# Mutating a minibinder against an Azospirillum nucleotidyl transferase domain protein

The target was a polymerase nucleotidyl transferase domain-containing protein from Azospirillum.

Target sequence: MAVVDTRNDEKLQILLDRIVPALEPEAVYLFGSRARGDFDEDSDYDLLVIVPDDAPKERRSAVFAHAAKSGTGIPADIVPCRRSFFEANRNQVGTLSYKATHEGVRVYTI

Starting minibinder sequence: MSEKDKRMYKIQEEILKENGISENVINKYRKFAKEYGGTPYAVFIDFLAEAYTEGYISDSEYKKMRKEYLERIKEVLSQ

A model of the two together, with the target as the first chain:
């Protein structure tokens, strides 16, 4: 897996500054082209947002997550995922949890 | 249920069928929508995200259907 310097990614930090207060996640994984390093300026940020199992319905909602980044102009696919589901599937080939774990970069953790 | 709501649900089912989504996954959508408790607009976006994380639809199916939904629903939302 290629190492991408996410600490200096200004757009990613803007997204996290919006998403983290809104969803109160336990972790966020960047995956897809921006994690692999084969992106261009039009590439989406693909984010898997790990939320507590007991999070309110709102904080587990992709609609709410996308609303949190509104106005940034940064194209992103933000997908919330419950902690228990993530842990159960992170080693199951073909799942998004596996992709995030093995091809992604953890860009936030509590 | 309002006519606006009915149009949104109709668009959601049409997108699933037009994209060749299996009847099994469509039935999962119907159960999800029945139990959702949120707005008709929001239910499909949240279903697609859940289906994606659960592996019921592929990355390409997720992105394509989400884009199609947002394009088709904007007329309804403008009313």
């Amino acid at each position: 897996m290629a190492v991408v310097d996410t600490r200096n990614d200004e757009k990613l930090q803007i997204l996290l500054d919006r998403i983290v207060p809104a969803l109160e996640p336990e972790a966020v994984y960047l995956f897809g082209s921006r994690a692999r390093g084969d992106f261009d300026e039009d590439s989406d940020y693909d984010l898997l947002v790990i939320v507590p199992d007991d999070a309110p319905k709102e904080r587990r909602s992709a609609v709410f997550a996308h609303a949190a980044k509104s106005g940034t102009g940064i194209p992103a696919d933000i997908v919330p995922c419950r902690r228990s589901f993530f842990e159960a599937n992170r080693n199951q080939v073909g799942t998004l949890s596996y992709k995030a774990t093995h091809e992604g970069v953890r860009v936030y953790t509590i | 249920m309002s006519e606006k709501d009915k149009r949104m649900y109709k668009i959601q089912e049409e997108i699933l069928k037009e994209n060749g989504i299996s009847e099994n996954v469509i039935n999962k959508y119907r159960k999800f929508a029945k139990e959702y408790g949120g707005t008709p607009y929001a239910v499909f976006i949240d279903f697609l995200a859940e289906a994606y994380t659960e592996g019921y639809i592929s990355d390409s199916e997720y992105k394509k259907m989400r884009k199609e939904y947002l394009e088709r629903i904007k007329e309804v939302l403008s009313q």

All structures and binding effects described here were computed, not measured.

## Step 1: Y to W at position 52, R to K at position 66

Changing Y to W at position 52 and R to K at position 66 was predicted to improve binding. On the binder's third helix, Y52 had rested against the target's V79 and L96, and the larger W also reached F31 and D77. On the fourth helix, K66 kept a hydrogen bond to target H66 and a salt bridge to D77, though it lost the packing against H66.

Binder T53 also settled against target F85 and formed a backbone hydrogen bond with L96, while binder D59 paired with target K99. Fuller coverage of a hydrophobic patch may explain the gain, but the mutations came together. Both were carried forward.

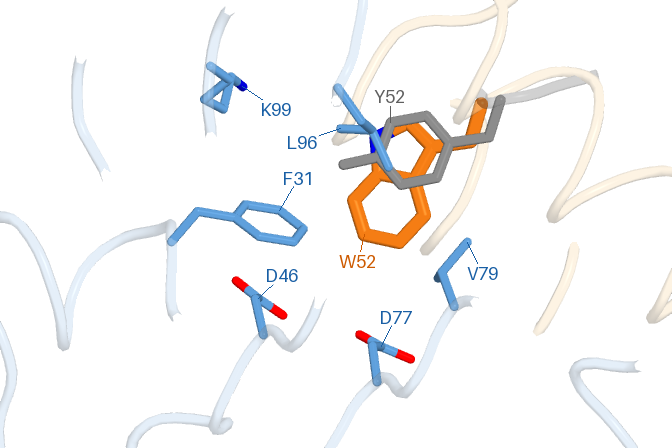
Y to W at position 52 near target F31, D77, V79 and L96, with the old side chain gray, the new one orange and target residues blue. Here and below, any dashes link polar atoms that lie close in one sampled model; the text follows the consensus of the predictions, so the two can differ.

## Step 2: D to N at position 59

With D to N at position 59, the design was predicted to bind more weakly. This fourth-helix residue had formed a salt bridge with target K99, whereas the neutral amide found no lasting partner. The lost attraction may have contributed, as may something particular to asparagine.

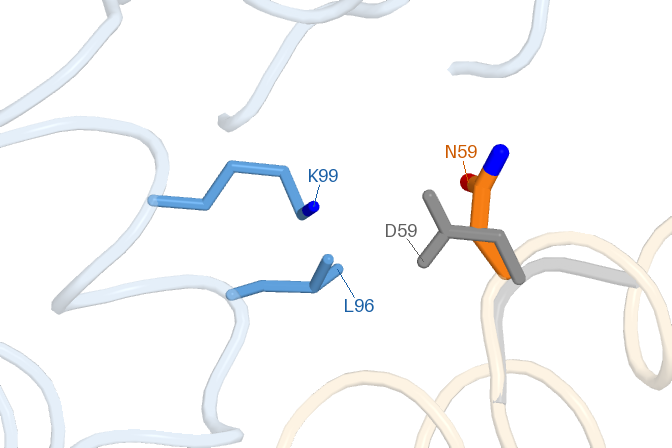
D to N at position 59, beside target L96 and K99.

## Step 3: D to E at position 59, K to R at position 66

Together, D to E at position 59 and K to R at position 66 were predicted to impair binding greatly. Binder E59 still paired with target K99, but the longer side chain brought its negative charge close to the target's D46. Binder R66 kept the salt bridge to target D77 without the hydrogen bond to H66, and binder T53 lost contact with target F85. Charge repulsion was a plausible cause, though neither mutation was tested alone.

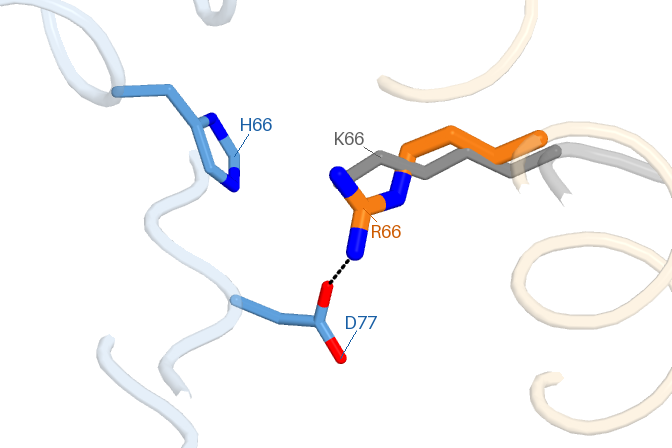
K to R at position 66, with target H66 and D77.

## Step 4: G to L at position 55

The variant with G to L at position 55 was predicted to bind much more weakly. In the loop between the binder's third and fourth helices, G55 had only grazed target G94. Leucine pressed against target G94 and T95, while binder T53 lost both its contact with target F85 and its backbone hydrogen bond to L96. The added bulk probably wedged this part of the interface apart.

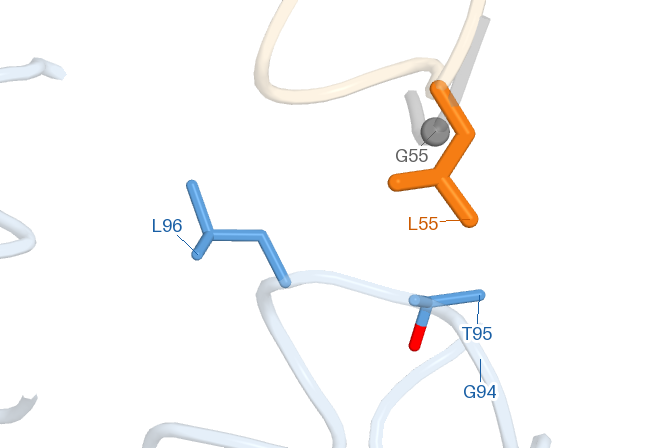
G to L at position 55, next to target G94, T95 and L96.

## Step 5: I to L at position 45, S to N at position 58

Tighter binding was predicted for I to L at position 45 combined with S to N at position 58. On the third helix, L45 leaned on target V63 just as isoleucine had, and loop position 58 made no stable contact before or after. The contacts did not explain the gain. Both mutations joined the best design so far.

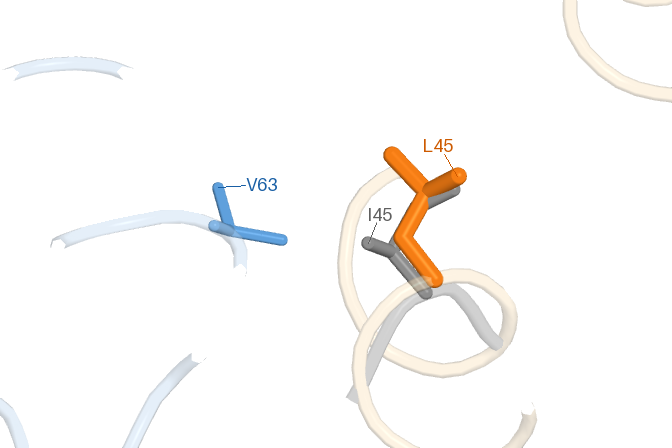
I to L at position 45, beside target V63.

## Step 6: K to R at position 63, K to E at position 66

Mutating K to R at position 63 and K to E at position 66 was predicted to impair binding severely. On the fourth helix, R63 preserved the lysine's salt bridges to the target's D44, D46 and D77. Binder E66, however, replaced an attraction to target D77 with a like charge nearby. That reversal beside an acidic patch was the likelier cause.

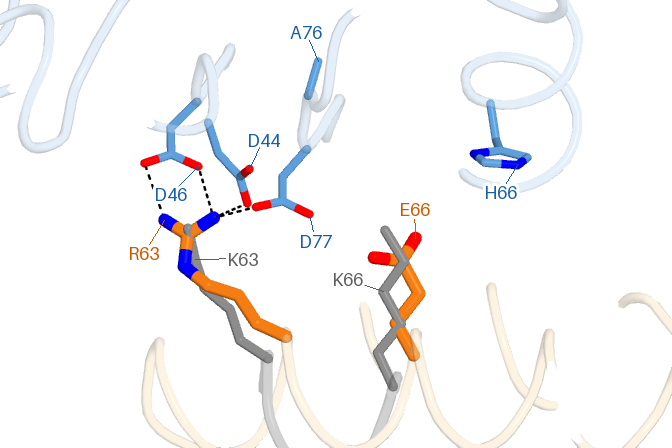
K to R at position 63 and K to E at position 66, near target D44, D46, H66 and D77.

## Step 7: A to L at position 42

A to L at position 42 gave a design predicted to bind more weakly. Both side chains met target V63 from the binder's third helix, so the larger one gained no new partner. Alanine may already have filled the available space, although the contacts showed no clear cause.

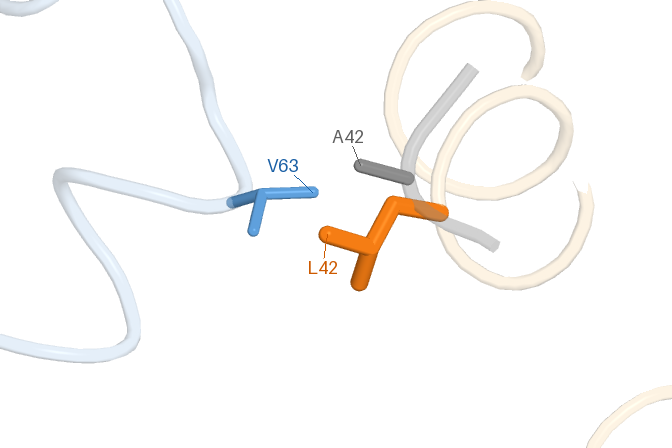
A to L at position 42, with target V63.

## Step 8: D to S at position 59

Predicted binding was about unchanged by D to S at position 59, and the best design so far kept its aspartate. Serine gave up the salt bridge and only brushed target K99. The bridge therefore seemed dispensable, and lost charge alone could not account for the asparagine result in step 2.

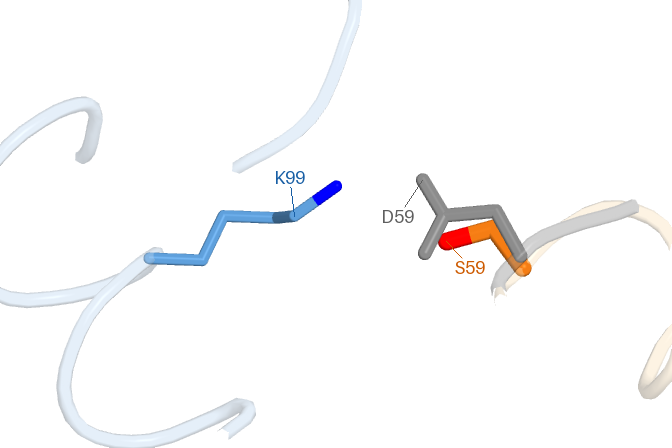
D to S at position 59, near target K99.

## Step 9: A to L at position 42, Y to F at position 62

Pairing A to L at position 42 with Y to F at position 62 was predicted to impair binding. Binder L42 still touched target V63, and F62, on the fourth helix, lay against target D77 as tyrosine had. Since L42 had been a similar setback alone, there was no clear sign that removing the tyrosine hydroxyl mattered.

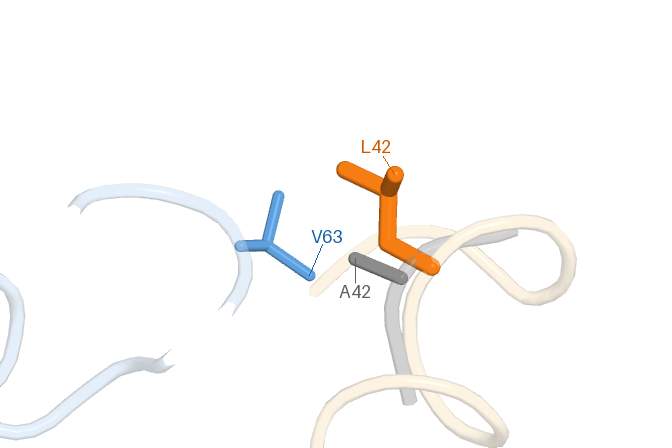
A to L at position 42, next to target V63.

## Step 10: Y to N at position 62

After Y to N at position 62, the design was predicted to bind far more weakly. The binder's tyrosine had lain against target D77, but the small, polar asparagine held no steady contact. As phenylalanine had preserved that contact, the aromatic ring was probably the useful part.

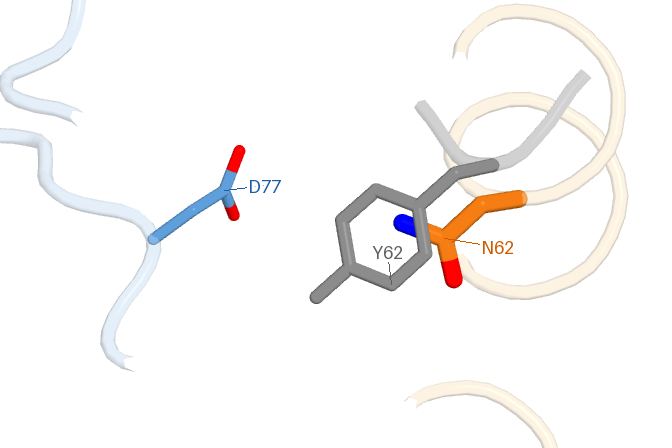
Y to N at position 62, beside target D77.

## Step 11: W to L at position 52

Weaker binding was predicted for W to L at position 52. Leucine retained target V79 and L96 but no longer reached F31 or D77. Binder T53 traded its hold on target F85 and L96 for contact with C81, and binder K63 lost its salt bridge to target D44.

Binder Y62 gained a hydrogen bond to target D77 and contact with V79, apparently too little to compensate. The broad tryptophan ring seemed to suit this patch better than a smaller aliphatic group.

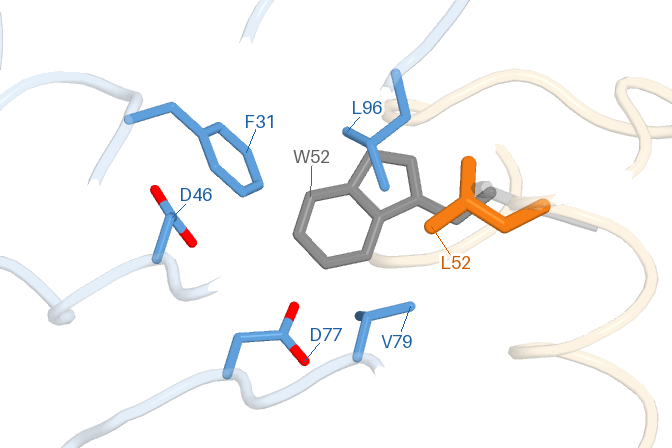
W to L at position 52, among target F31, D77, V79 and L96.

## Step 12: T to Y at position 53, G to Y at position 55

Introducing T to Y at position 53 and G to Y at position 55 was predicted to impair binding sharply. On the third helix, Y53 spread over target V79, C81, F85 and L96, but lacked the threonine's backbone hydrogen bond to L96. Binder Y55 pressed on target G94, which glycine had only skimmed. Either ring, or both, may have held the two backbones apart.

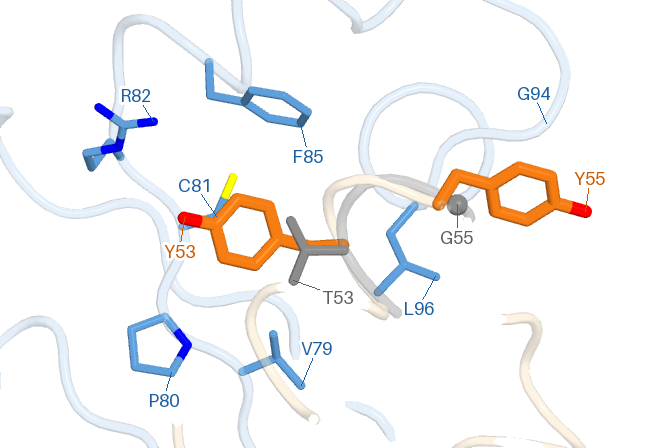
T to Y at position 53 and G to Y at position 55, with target V79, C81, F85, G94 and L96.

## Step 13: D to Y at position 46, T to I at position 53

The design with D to Y at position 46 and T to I at position 53 was predicted to bind much more weakly. It could not be placed reliably on the target, so its contacts were unknown. The binder's D46, on the third helix, had formed hydrogen bonds with target S61 and the backbone of A62 and V63. A bulky tyrosine would be unlikely to reproduce them, though changing binder T53 beside target F85 and L96 may also have mattered.

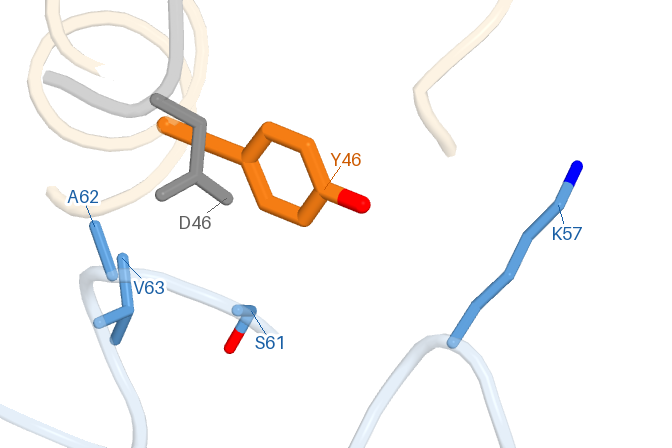
D to Y at binder position 46, near target K57, S61, A62 and V63.

## Step 14: W to L at position 52, D to G at position 59

Combining W to L at position 52 with D to G at position 59 was predicted to impair binding greatly. Binder L52 again missed target F31 and D77, and binder G59 lost the salt bridge to target K99. Binder T53 gained target C81 but lost its hydrogen bond to L96, while binder K63 let go of target D44. The drop exceeded that for L52 alone, perhaps because flexible glycine also destabilized the fourth helix.

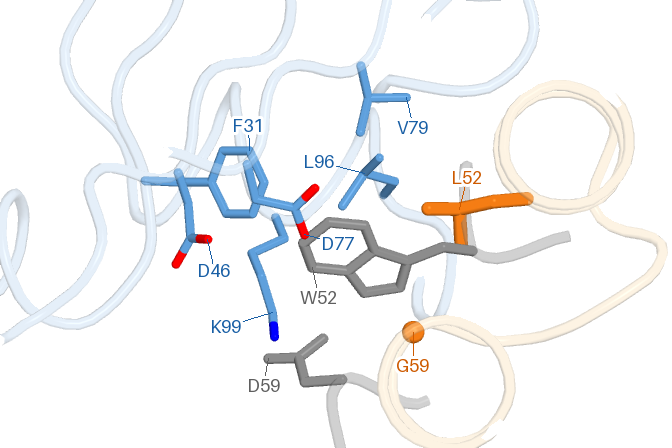
W to L at position 52 and D to G at position 59, with target F31, D77, V79, L96 and K99.

## Step 15: E to R at position 50

With E to R at position 50, the design was predicted to bind more tightly. Neither side chain at this third-helix position made lasting contact with the target, although binder Y62 gained a hydrogen bond to target D77. The effect was presumably indirect, with a more positive binder perhaps better suited to the target's acidic patch. R50 was carried forward.

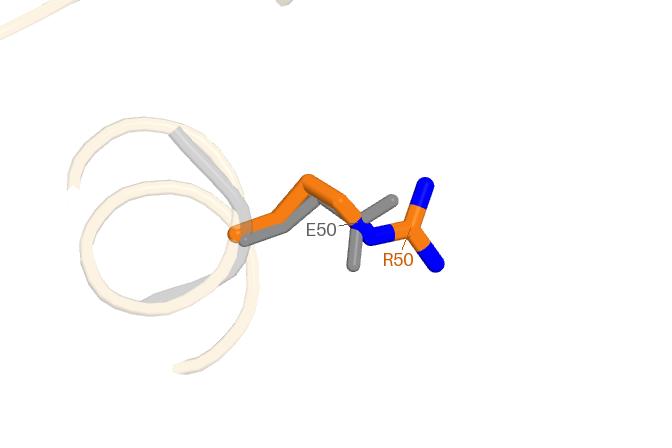
E to R at position 50, with no target residue close enough to be drawn.

## Step 16: G to Y at position 55

On its own, G to Y at position 55 was predicted to impair binding severely. Where glycine had lightly touched target G94 and T95, tyrosine lay against both and against L96, and binder Y62 lost its hydrogen bond to target D77. As with leucine, the result suggested too little room for a large side chain in this loop.

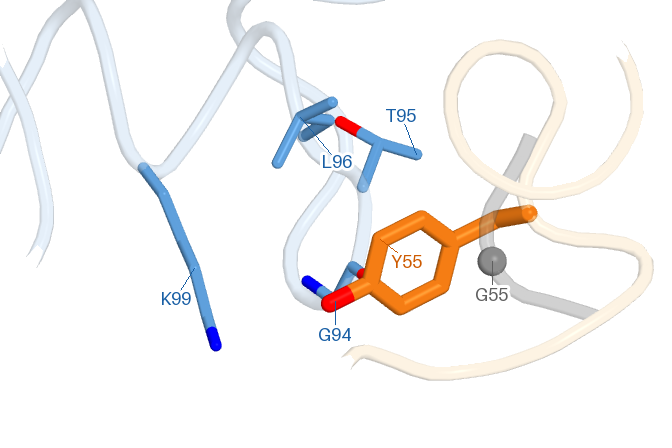
G to Y at position 55, near target G94, T95, L96 and K99.

## Step 17: W to N at position 52, T to W at position 53

Far weaker binding was predicted for W to N at position 52 with T to W at position 53. No dependable model of the complex emerged. The mutations removed the ring that had covered target F31, D77, V79 and L96, and added bulk where binder T53 had met the target's backbone. Either could have disrupted the fit.

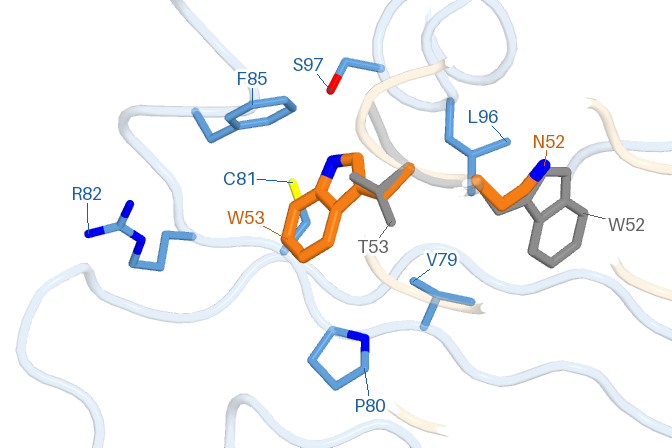
W to N at position 52 and T to W at position 53, laid onto the earlier design's pose near target V79, C81, F85 and L96.

## Step 18: E to N at position 54

Changing E to N at position 54 was predicted to impair binding. Both residues contacted target F85 from the end of the third helix, but binder Y62 lost its hydrogen bond to target D77. Asparagine is less favorable in helices and may have shifted the binder, though the local contacts offered no explanation.

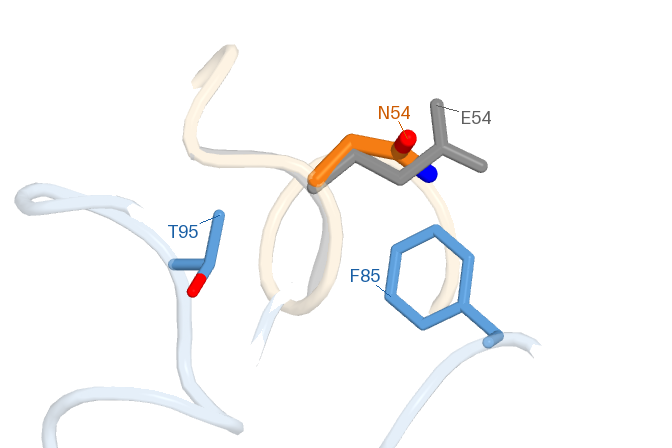
E to N at position 54, beside target F85 and T95.

## The final design

The best design overall came from step 15 and carried L45, R50, W52, N58 and K66. It was predicted to bind far more tightly than the starting design, and its interface was modelled with confidence.

Final sequence: MSEKDKRMYKIQEEILKENGISENVINKYRKFAKEYGGTPYAVFLDFLARAWTEGYINDSEYKKMKKEYLERIKEVLSQ

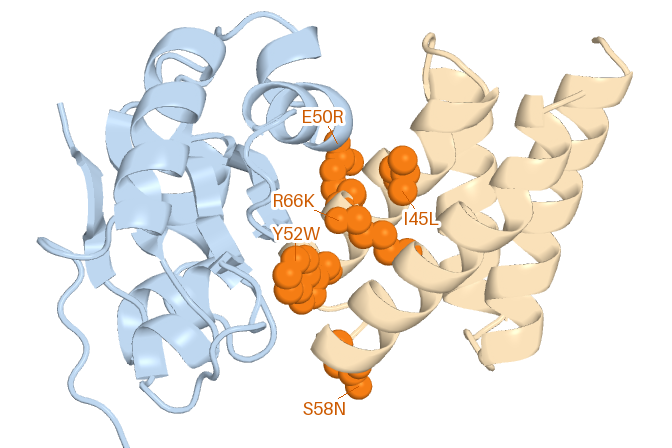
The whole final complex, with the target pale blue, the binder pale orange and side chains that differ from the start as orange spheres.

## What this target wants from a binder

The predictions favored a large aromatic side chain at binder position 52, where W covered target F31, D77, V79 and L96. Beside it, they favored a close fit: a compact T53 hydrogen bonded through its backbone to target L96, E54 against target F85, and glycine at 55. Earlier in the third helix, a small A42 and an aliphatic L45 met target V63, while the binder's D46 formed hydrogen bonds with target S61, A62 and V63. Binder Y36 made a backbone hydrogen bond to target K57 but was never varied.

On the fourth helix, the predictions favored an aromatic ring at 62 against target D77, with positive K63 and K66 facing the target's acidic patch of D44, D46 and D77. Binder position 59 accepted D or S, and R was preferred to E at 50 despite making no steady contact.

The changes to avoid, by these predictions, were bulk at binder positions 42 and 55, loss of the ring at 52 or 62, and asparagine at 54 or 59. Larger residues at 53, tyrosine at 46, glycine at 59 and negative charge close to the acidic patch also looked unfavorable, although each was tried only alongside another mutation.